Engineer: The target is a DUF433 domain-containing protein from Halonotius roseus: MVTIVETPDTLNGEPRIAETRIGVLDIAELVLDSGYTPADTADQLDLEVTAVYHALVYYHDHTEQMRELRRERSETEKILSQSAIQPPTHVQQSRSTLTNTSPASS

The starting binder is a nanobody: EVQLVESGGGLVQPGGSLRLSCAASGFSLYAKNLAWFRQAPGKEREGVSGIILISGRTYYADSVKGRFTISSDNAKNTVYLQMNSLRPEDTAVYYCARVSRLTFGILNEEVYSYWGKGTLVTVSS

Predicted starting complex, target first:
């Protein structure tokens, strides 16, 4: 029987598939946000597909908790995006005709 | 301070080994994909190895399969790249990178939003 558990010592207490470190919100990001099928998600994470469906049911049954967890993760990602120092990399905002980024020292 | 820091680069002779480390500070690596990329002088950056940290599933470019091993130590908030049987063509700056959103395109550079500064590996006799 697949169960969803919350324990303080794992995944900061976020809901997760029992006996794994895979959170309900991780499944939600993959399936709901990124559009992967439950079957592909299960295969890539080495889960039974029923475990993926249990996580999705849990997600939809706990909408307020999920909204709060998503808000918390969004704040963390905002901090990361503001703090990261990156080498010159391909940037999506390019007007490529004059992306004469000097051969950047790394 | 929030950052990814690579270390362990250096000069090594062909056939030698190095272990690279990617340590995160200011946040947990636990819930995301992490990958190593490399860029040799005059070449485009390419994917080397990646790990989906929540499952432990690992991925390798064909050019490094059997020689490189990616692993993680969650307690140290660190991912490693063990590089064995090194060749001159492995000479590059090695970068670790982390996605902003989980994805199964683990070696696709375009899904990685957070990068370290890189560590130089030189394989030369």
């Amino acid at each position: 029987m697949v169960t969803i558990v919350e324990t303080p010592d794992t995944l900061n207490g976020e809901p997760r598939i029992a006996e794994t470190r895979i959170g309900v919100l991780d499944i939600a990001e993959l399936v709901l946000d990124s559009g992967y099928t439950p079957a592909d998600t299960a295969d890539q994470l080495d889960l039974e597909v029923t475990a993926v469906y249990h996580a999705l049911v849990y997600y939809h049954d706990h909408t307020e908790q999920m909204r709060e967890l998503r808000r918390e993760r969004s704040e963390t990602e905002k901090i990361l995006s503001q703090s990261a120092i990156q080498p010159p990399t391909h940037v999506q905002q390019s007007r490529s005709t004059l992306t004469n980024t000097s051969p950047a020292s790394s | 301070e929030v950052q990814l820091v690579e270390s362990g680069g250096g000069l090594v002779q062909p056939g030698g080994s190095l272990r690279l480390s990617c340590a995160a500070s200011g946040f947990s690596l636990y819930a995301k994909n992490l990958a190593w990329f490399r860029q040799a002088p005059g070449k485009e950056r390419e994917g080397v190895s990646g790990i989906i940290l929540i499952s432990g599933r690992t991925y390798y470019a064909d050019s490094v399969k059997g020689r490189f091993t990616i692993s993680s130590d969650n307690a140290k908030n660190t991912v490693y790249l063990q590089m064995n049987s090194l060749r001159p063509e492995d000479t590059a700056v090695y970068y670790c990178a982390r996605v902003s959103r989980l994805t199964f395109g683990i070696l696709n550079e375009e899904v990685y939003s957070y990068w370290g500064k890189g560590t130089l590996v030189t394989v030369s006799s």

Where does it sit?

Analyst: On a largely helical surface of the target, including a patch around Leu30, Tyr36 and Leu45, acidic residues such as Asp26 and Asp43, and a helix bearing Glu77 and Leu80. Numbering is sequential along each chain, with no antibody scheme. All structures and binding effects here are computed, and none has been tested experimentally.

Engineer: Taking the starting nanobody as the template, what does Tyr30Ile + Phe104His + Tyr114Gly do?

Analyst: Tyr30 in CDR1 lies against target Leu11 and Arg21. In CDR3, Phe104 nestles among target Leu30, Tyr36, Thr41, Gln44 and Leu45, while Tyr114 touches Glu77, Leu80 and Ser81. The modelled interface deteriorates sharply, with no reliable placement. Altering three contacting rings probably sacrifices too much packing.

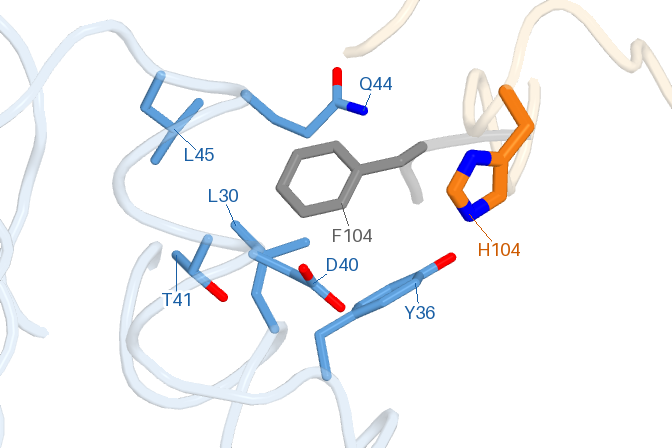
Phe104His on the template's pose near target Leu30, Tyr36 and Leu45, with the old side chain gray, the new orange and target residues blue. Dashes in these pictures mark polar contacts in a single prediction; the discussion ignores those that don't recur across predictions.

Engineer: And Ile54Met + Arg57Tyr + Thr103Val?

Analyst: In CDR2, Ile54 touches target Ile22, Asp26 and Leu45, and Arg57 pairs with Asp46 and hydrogen-bonds to the Asp43 and Gln44 backbone. Thr103 hydrogen-bonds to target Tyr36. This step is predicted to destabilize the complex greatly. No dependable pose emerges, perhaps because a charge and a hydrogen-bonding hydroxyl disappear together.

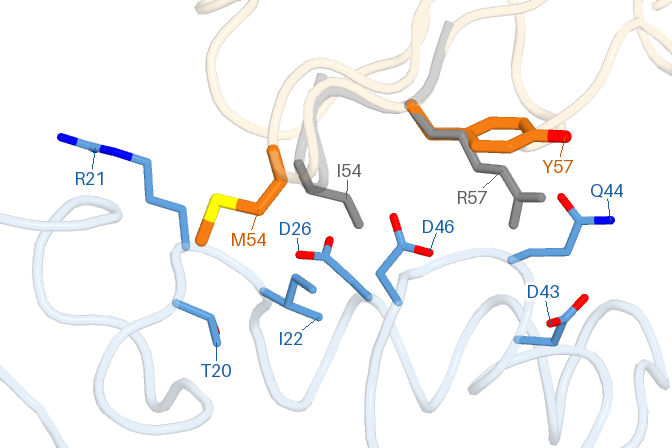
Arg57Tyr and Ile54Met on the template's pose, near target Ile22, Asp43 and Asp46.

Engineer: What about Ala31Asp + Tyr59Phe?

Analyst: Ala31 grazes target Asp26 and Arg73, and Tyr59 hydrogen-bonds to target Gln44. The modelled interface improves, making this the template. Asp31 still only grazes those neighbours and Phe59 has no lasting contact, so the contacts leave the gain unexplained.

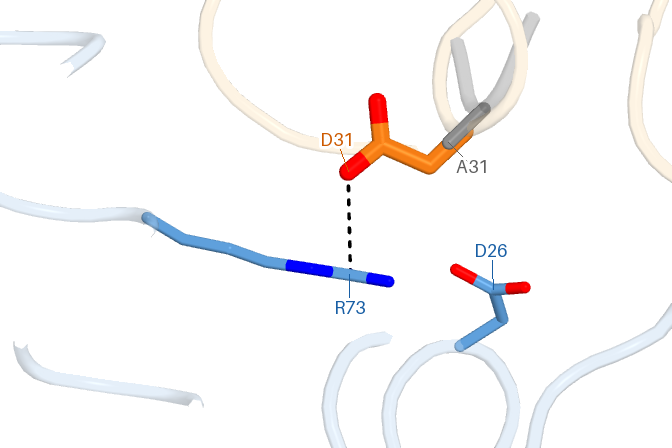
Ala31Asp beside target Asp26 and Arg73.

Engineer: How does Phe27Leu + Tyr114Asp fare?

Analyst: Both rings rest on target Leu80, and Tyr114 also reaches Glu77, Ser81 and Ala84. Affinity is expected to fall steeply, and the binder's position becomes uncertain. Leu80 plausibly loses cover, while the aspartate may repel Glu77.

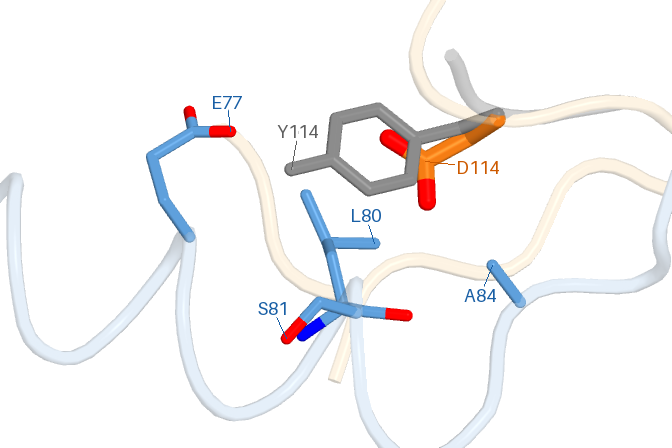
Tyr114Asp on the template's pose, near target Glu77, Leu80 and Ala84.

Engineer: What happens with Arg98Asp + Arg101Asn?

Analyst: In CDR3, Arg98 forms a salt bridge with target Glu77, and Arg101 lies against target Glu29 and Asp33. The prediction is a strongly destabilized complex without a trustworthy pose. Removing two positive charges and adding a negative one probably suits this acidic surface poorly.

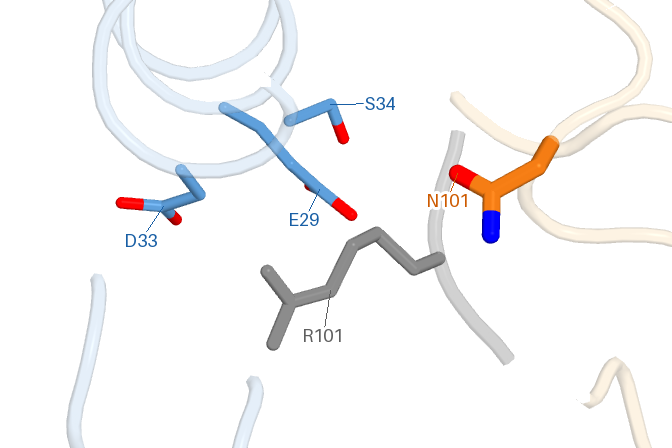
Arg101Asn on the template's pose, near target Glu29 and Asp33.

Engineer: And Tyr30Thr + Thr103Leu + Phe104Asn?

Analyst: Tyr30 touches target Leu11 and Arg21, Thr103 bonds to target Tyr36, and Phe104 covers the Leu30 and Leu45 patch. The modelled interface deteriorates badly, leaving no clear placement. A small polar asparagine is probably a poor substitute for the ring, though all three changes may contribute.

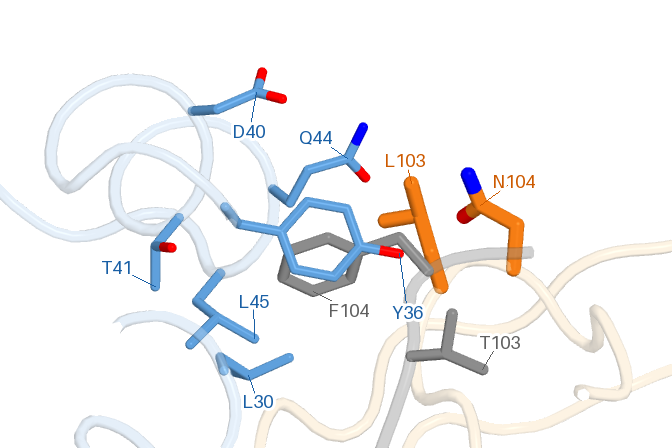
Phe104Asn and Thr103Leu on the template's pose, near target Leu30, Tyr36 and Leu45.

Engineer: What comes of Arg57Gln + Phe104Pro?

Analyst: Arg57 pairs with target Asp46, and Phe104 adds a backbone hydrogen bond with target Tyr36 to its packing. The pair is expected to reduce affinity greatly, and no credible pose results. Glutamine lacks the charge, and proline lacks both an aromatic ring and a backbone NH, any of which could matter.

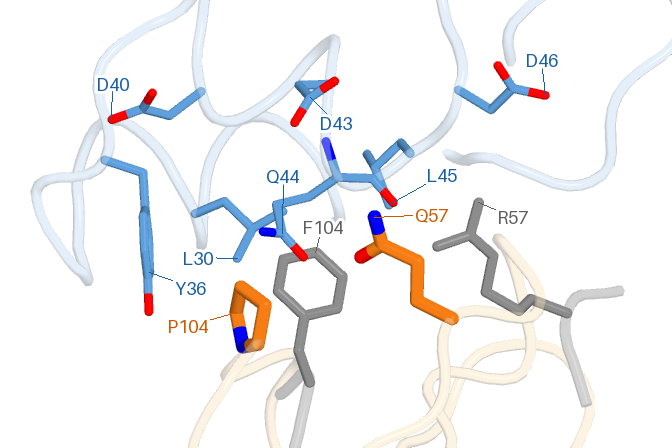
Phe104Pro and Arg57Gln near target Tyr36, Leu45 and Asp46.

Engineer: What about Leu29Phe + Thr103Asn + Gly105Asp?

Analyst: Binder Leu29 has no lasting contact, Thr103 bonds to target Tyr36, and Gly105 only brushes it. This step is predicted to stabilize the complex and becomes the template. Phe29 reaches target Leu80, Asn103 keeps the Tyr36 bond, and Asp105 adds one through its backbone. The binder shifts, so Lys32 trades target Glu29 for Asp26 and Arg57 pairs with target Asp43. Extra packing and hydrogen bonding may both help, but no change is isolated.

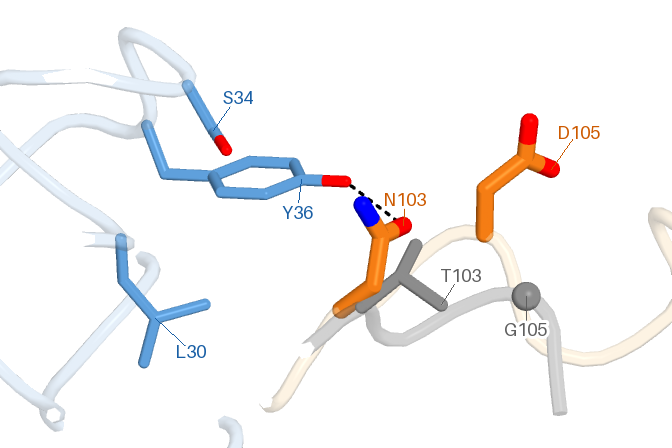
Thr103Asn and Gly105Asp near target Leu30, Ser34 and Tyr36.

Engineer: How about Ile52Val + Ser55Tyr + Arg101Glu?

Analyst: Ile52 skims target Gln44 and Leu45, Ser55 bonds to the Gln44 backbone and touches Leu45, and Arg101 pairs with target Glu29. The modelled interface deteriorates markedly. Tyr55 gains a bond to target Asp46, but Glu101 sits by target Glu29 and Asp33, and the shifted binder loses its bridges to Asp26 and Asp43. Charge repulsion is a likely contributor.

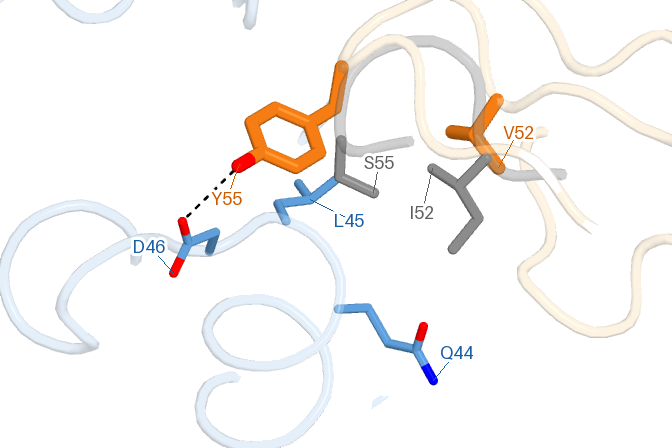
Ser55Tyr and Ile52Val near target Gln44, Leu45 and Asp46.

Engineer: And Phe59Tyr + Ser113Gln?

Analyst: Phe59 just brushes target Gln44, and Ser113 in CDR3 has no consistent partner. These changes are expected to enhance affinity, and the template adopts both. The pose shifts, Tyr59 regains its bond to Gln44, and Gln113 grazes target Ala84. The hydroxyl may help here, although an earlier step improved while removing it.

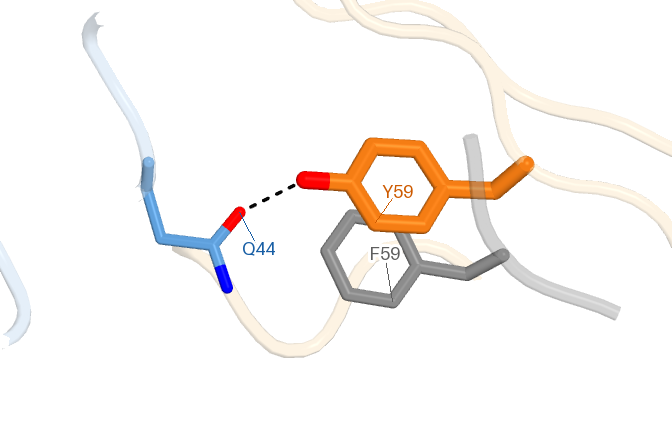
Phe59Tyr beside target Gln44.

Engineer: What does Asp31Ser + Asn103Asp + Asp105Gly do?

Analyst: Asp31 now forms a salt bridge with target Arg21, while Asn103 bonds to target Tyr36 and Asp105 lightly touches it. A large destabilization is predicted. Asp103 keeps the Tyr36 bond, but Ser31 loses contact, and the shifted Arg101 loses a bridge to target Glu77. Those lost charge pairs may explain it.

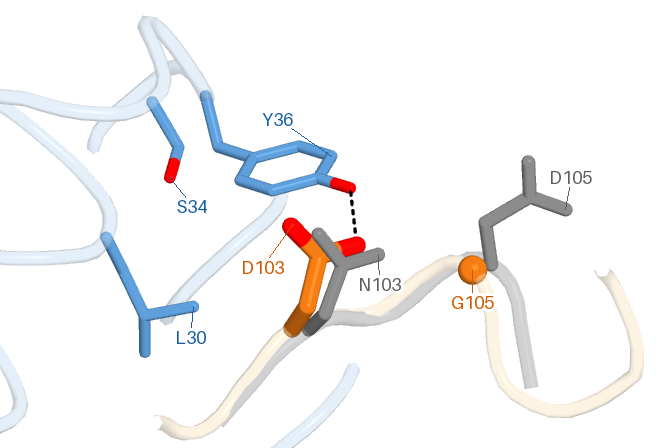
Asn103Asp and Asp105Gly near target Ser34 and Tyr36.

Engineer: What about Asp31Asn + Arg57Ser?

Analyst: Asp31 pairs with target Arg21, and Arg57 with target Asp43. The modelled interface deteriorates, so the template stays. Asn31 hydrogen-bonds to target Arg21 and Asp26 and touches Leu11, while Ser57 only skims target Gln44. In the shifted pose, neutral contacts apparently fail to replace those salt bridges.

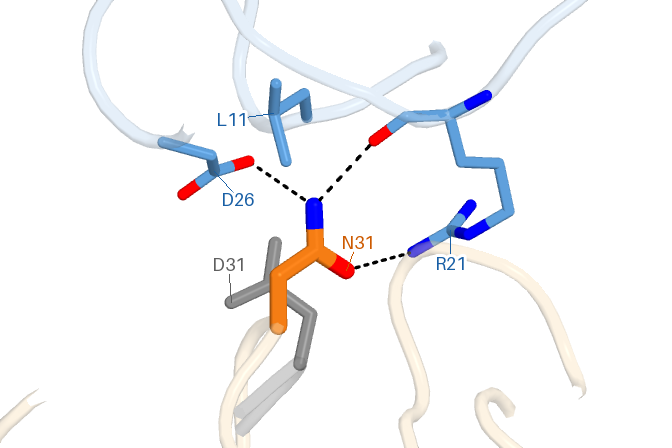
Asp31Asn near target Leu11, Arg21 and Asp26, with the old binder laid onto the new pose.

Engineer: And Ser28His + Asp31Tyr + Ser100Tyr?

Analyst: Ser28 grazes target Thr76, Asp31 pairs with target Arg21, and Ser100 hydrogen-bonds to target Glu77. Expected affinity drops substantially. His28 and Tyr31 find no steady partner, while Tyr100 spreads over target Arg73, Thr76, Glu77 and Leu80 without the hydrogen bond. Broader packing seemingly cannot offset the lost polar contacts.

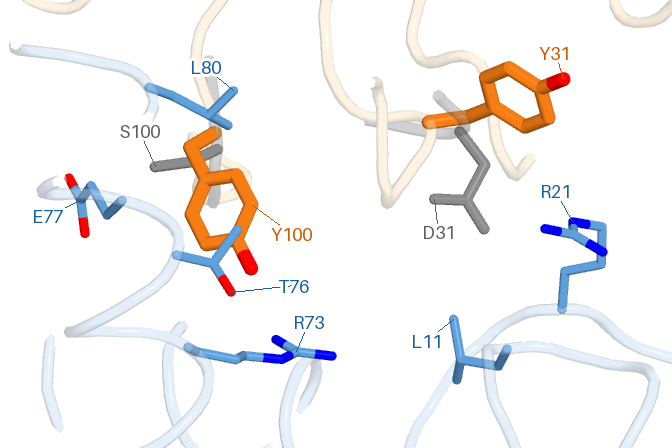
Ser100Tyr and Asp31Tyr near target Arg21, Glu77 and Leu80.

Engineer: How does Ile54Tyr + Asn103Trp fare?

Analyst: Ile54 rests against target Arg21 and Ile22, and Asn103 bonds to target Tyr36. The step is predicted to destabilize the complex severely. Tyr54 keeps both neighbours, but Trp103 only brushes Tyr36, and Asp31 loses target Arg21. The added bulk may push the binder out of register.

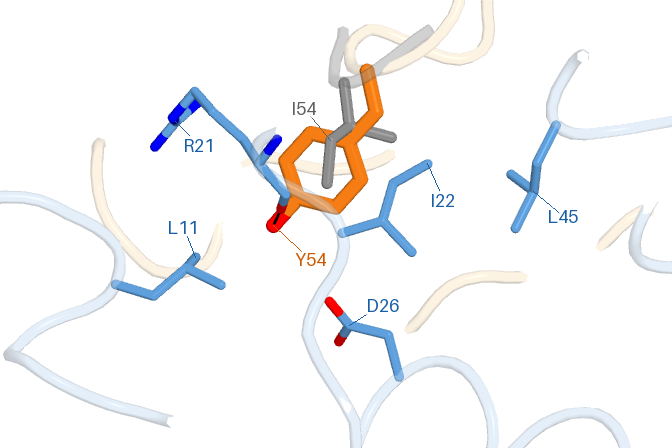
Ile54Tyr near target Arg21 and Ile22.

Engineer: What happens with Lys32Glu + Leu102Pro?

Analyst: Lys32 pairs with target Asp26, though it lies near Arg73, and Leu102 touches target Asp26 and Leu30. The modelled interface deteriorates heavily. Pro102 retains those contacts, but Glu32 faces Asp26 with a like charge, and the bridge to target Arg21 goes as the pose moves. Repulsion is plausible, and proline may also distort CDR3.

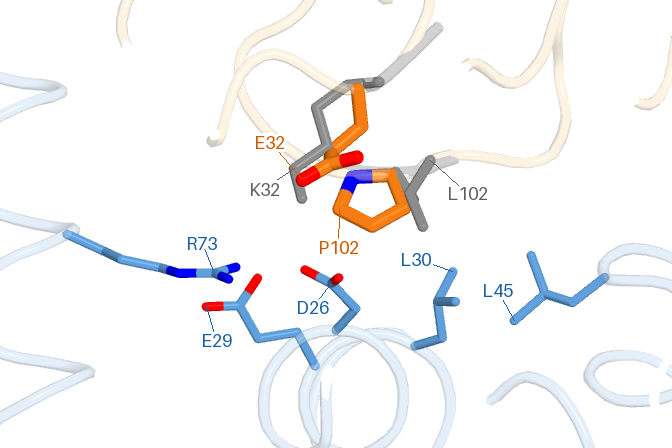
Leu102Pro and Lys32Glu near target Asp26, Leu30 and Arg73.

Engineer: And Ser100Arg + Tyr114Glu?

Analyst: Ser100 bonds to target Glu77, and Tyr114 covers target Leu80 and Ala84. The combination is expected to reduce affinity. Arg100 touches Glu77 and Leu80 without forming a salt bridge, Glu114 keeps only Ala84, and the binder shifts, separating Asp31 from target Arg21. Losing the ring and those polar links probably outweighs the new packing.

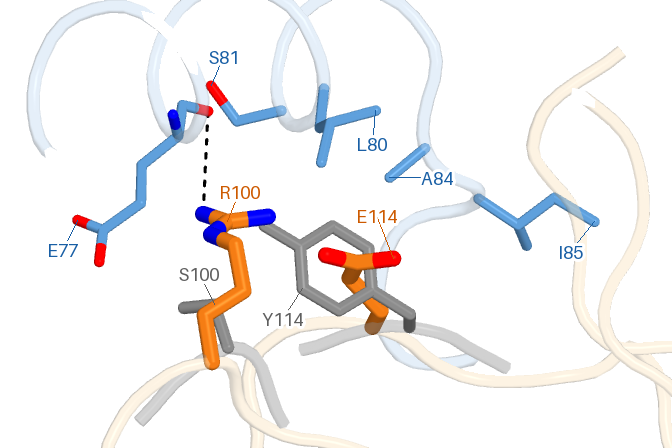
Tyr114Glu and Ser100Arg near target Glu77, Leu80 and Ala84.

Engineer: Which design is best overall?

Analyst: The template carrying Leu29Phe + Ala31Asp + Thr103Asn + Gly105Asp + Ser113Gln, with Tyr59 restored. Its modelled interface is far better than the starting one, though predicted with only moderate confidence: EVQLVESGGGLVQPGGSLRLSCAASGFSFYDKNLAWFRQAPGKEREGVSGIILISGRTYYADSVKGRFTISSDNAKNTVYLQMNSLRPEDTAVYYCARVSRLNFDILNEEVYQYWGKGTLVTVSS

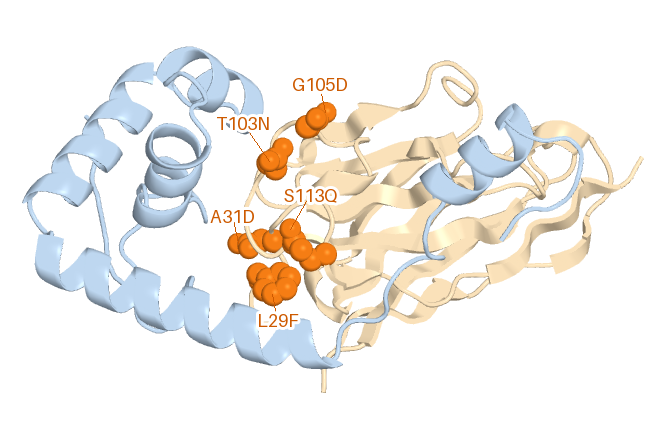
The final complex, with the target pale blue, the binder pale orange and side chains differing from the start as orange spheres.

Engineer: So what does this target want from a binder?

Analyst: The predictions favor hydrophobic contact in two places. Binder Phe104 and Leu102 cover the patch around target Leu30, and binder Phe29 and Tyr114 cover target Leu80.

Around these, they favor matched charges: binder Asp31 for target Arg21, Lys32 for Asp26, Arg57 for Asp43, and Arg101 for Glu29 and Glu77. Compact polar side chains supply hydrogen bonds, with binder Ser55 reaching the target's Gln44 backbone, Ser100 its Glu77, and Asn103 its Tyr36. Binder Tyr59 also bonds to Gln44, though its value seems to depend on context.

They disfavor acidic residues at binder positions 32, 98, 101 and 114, replacing the rings at 104 and 114 with non-aromatic or more polar groups, and adding bulk at 54, 55 or 100 or tryptophan at 103. Every step combines changes, so these preferences remain inferences, firmest where different substitutions agree, as at 31, 57, 104 and 114.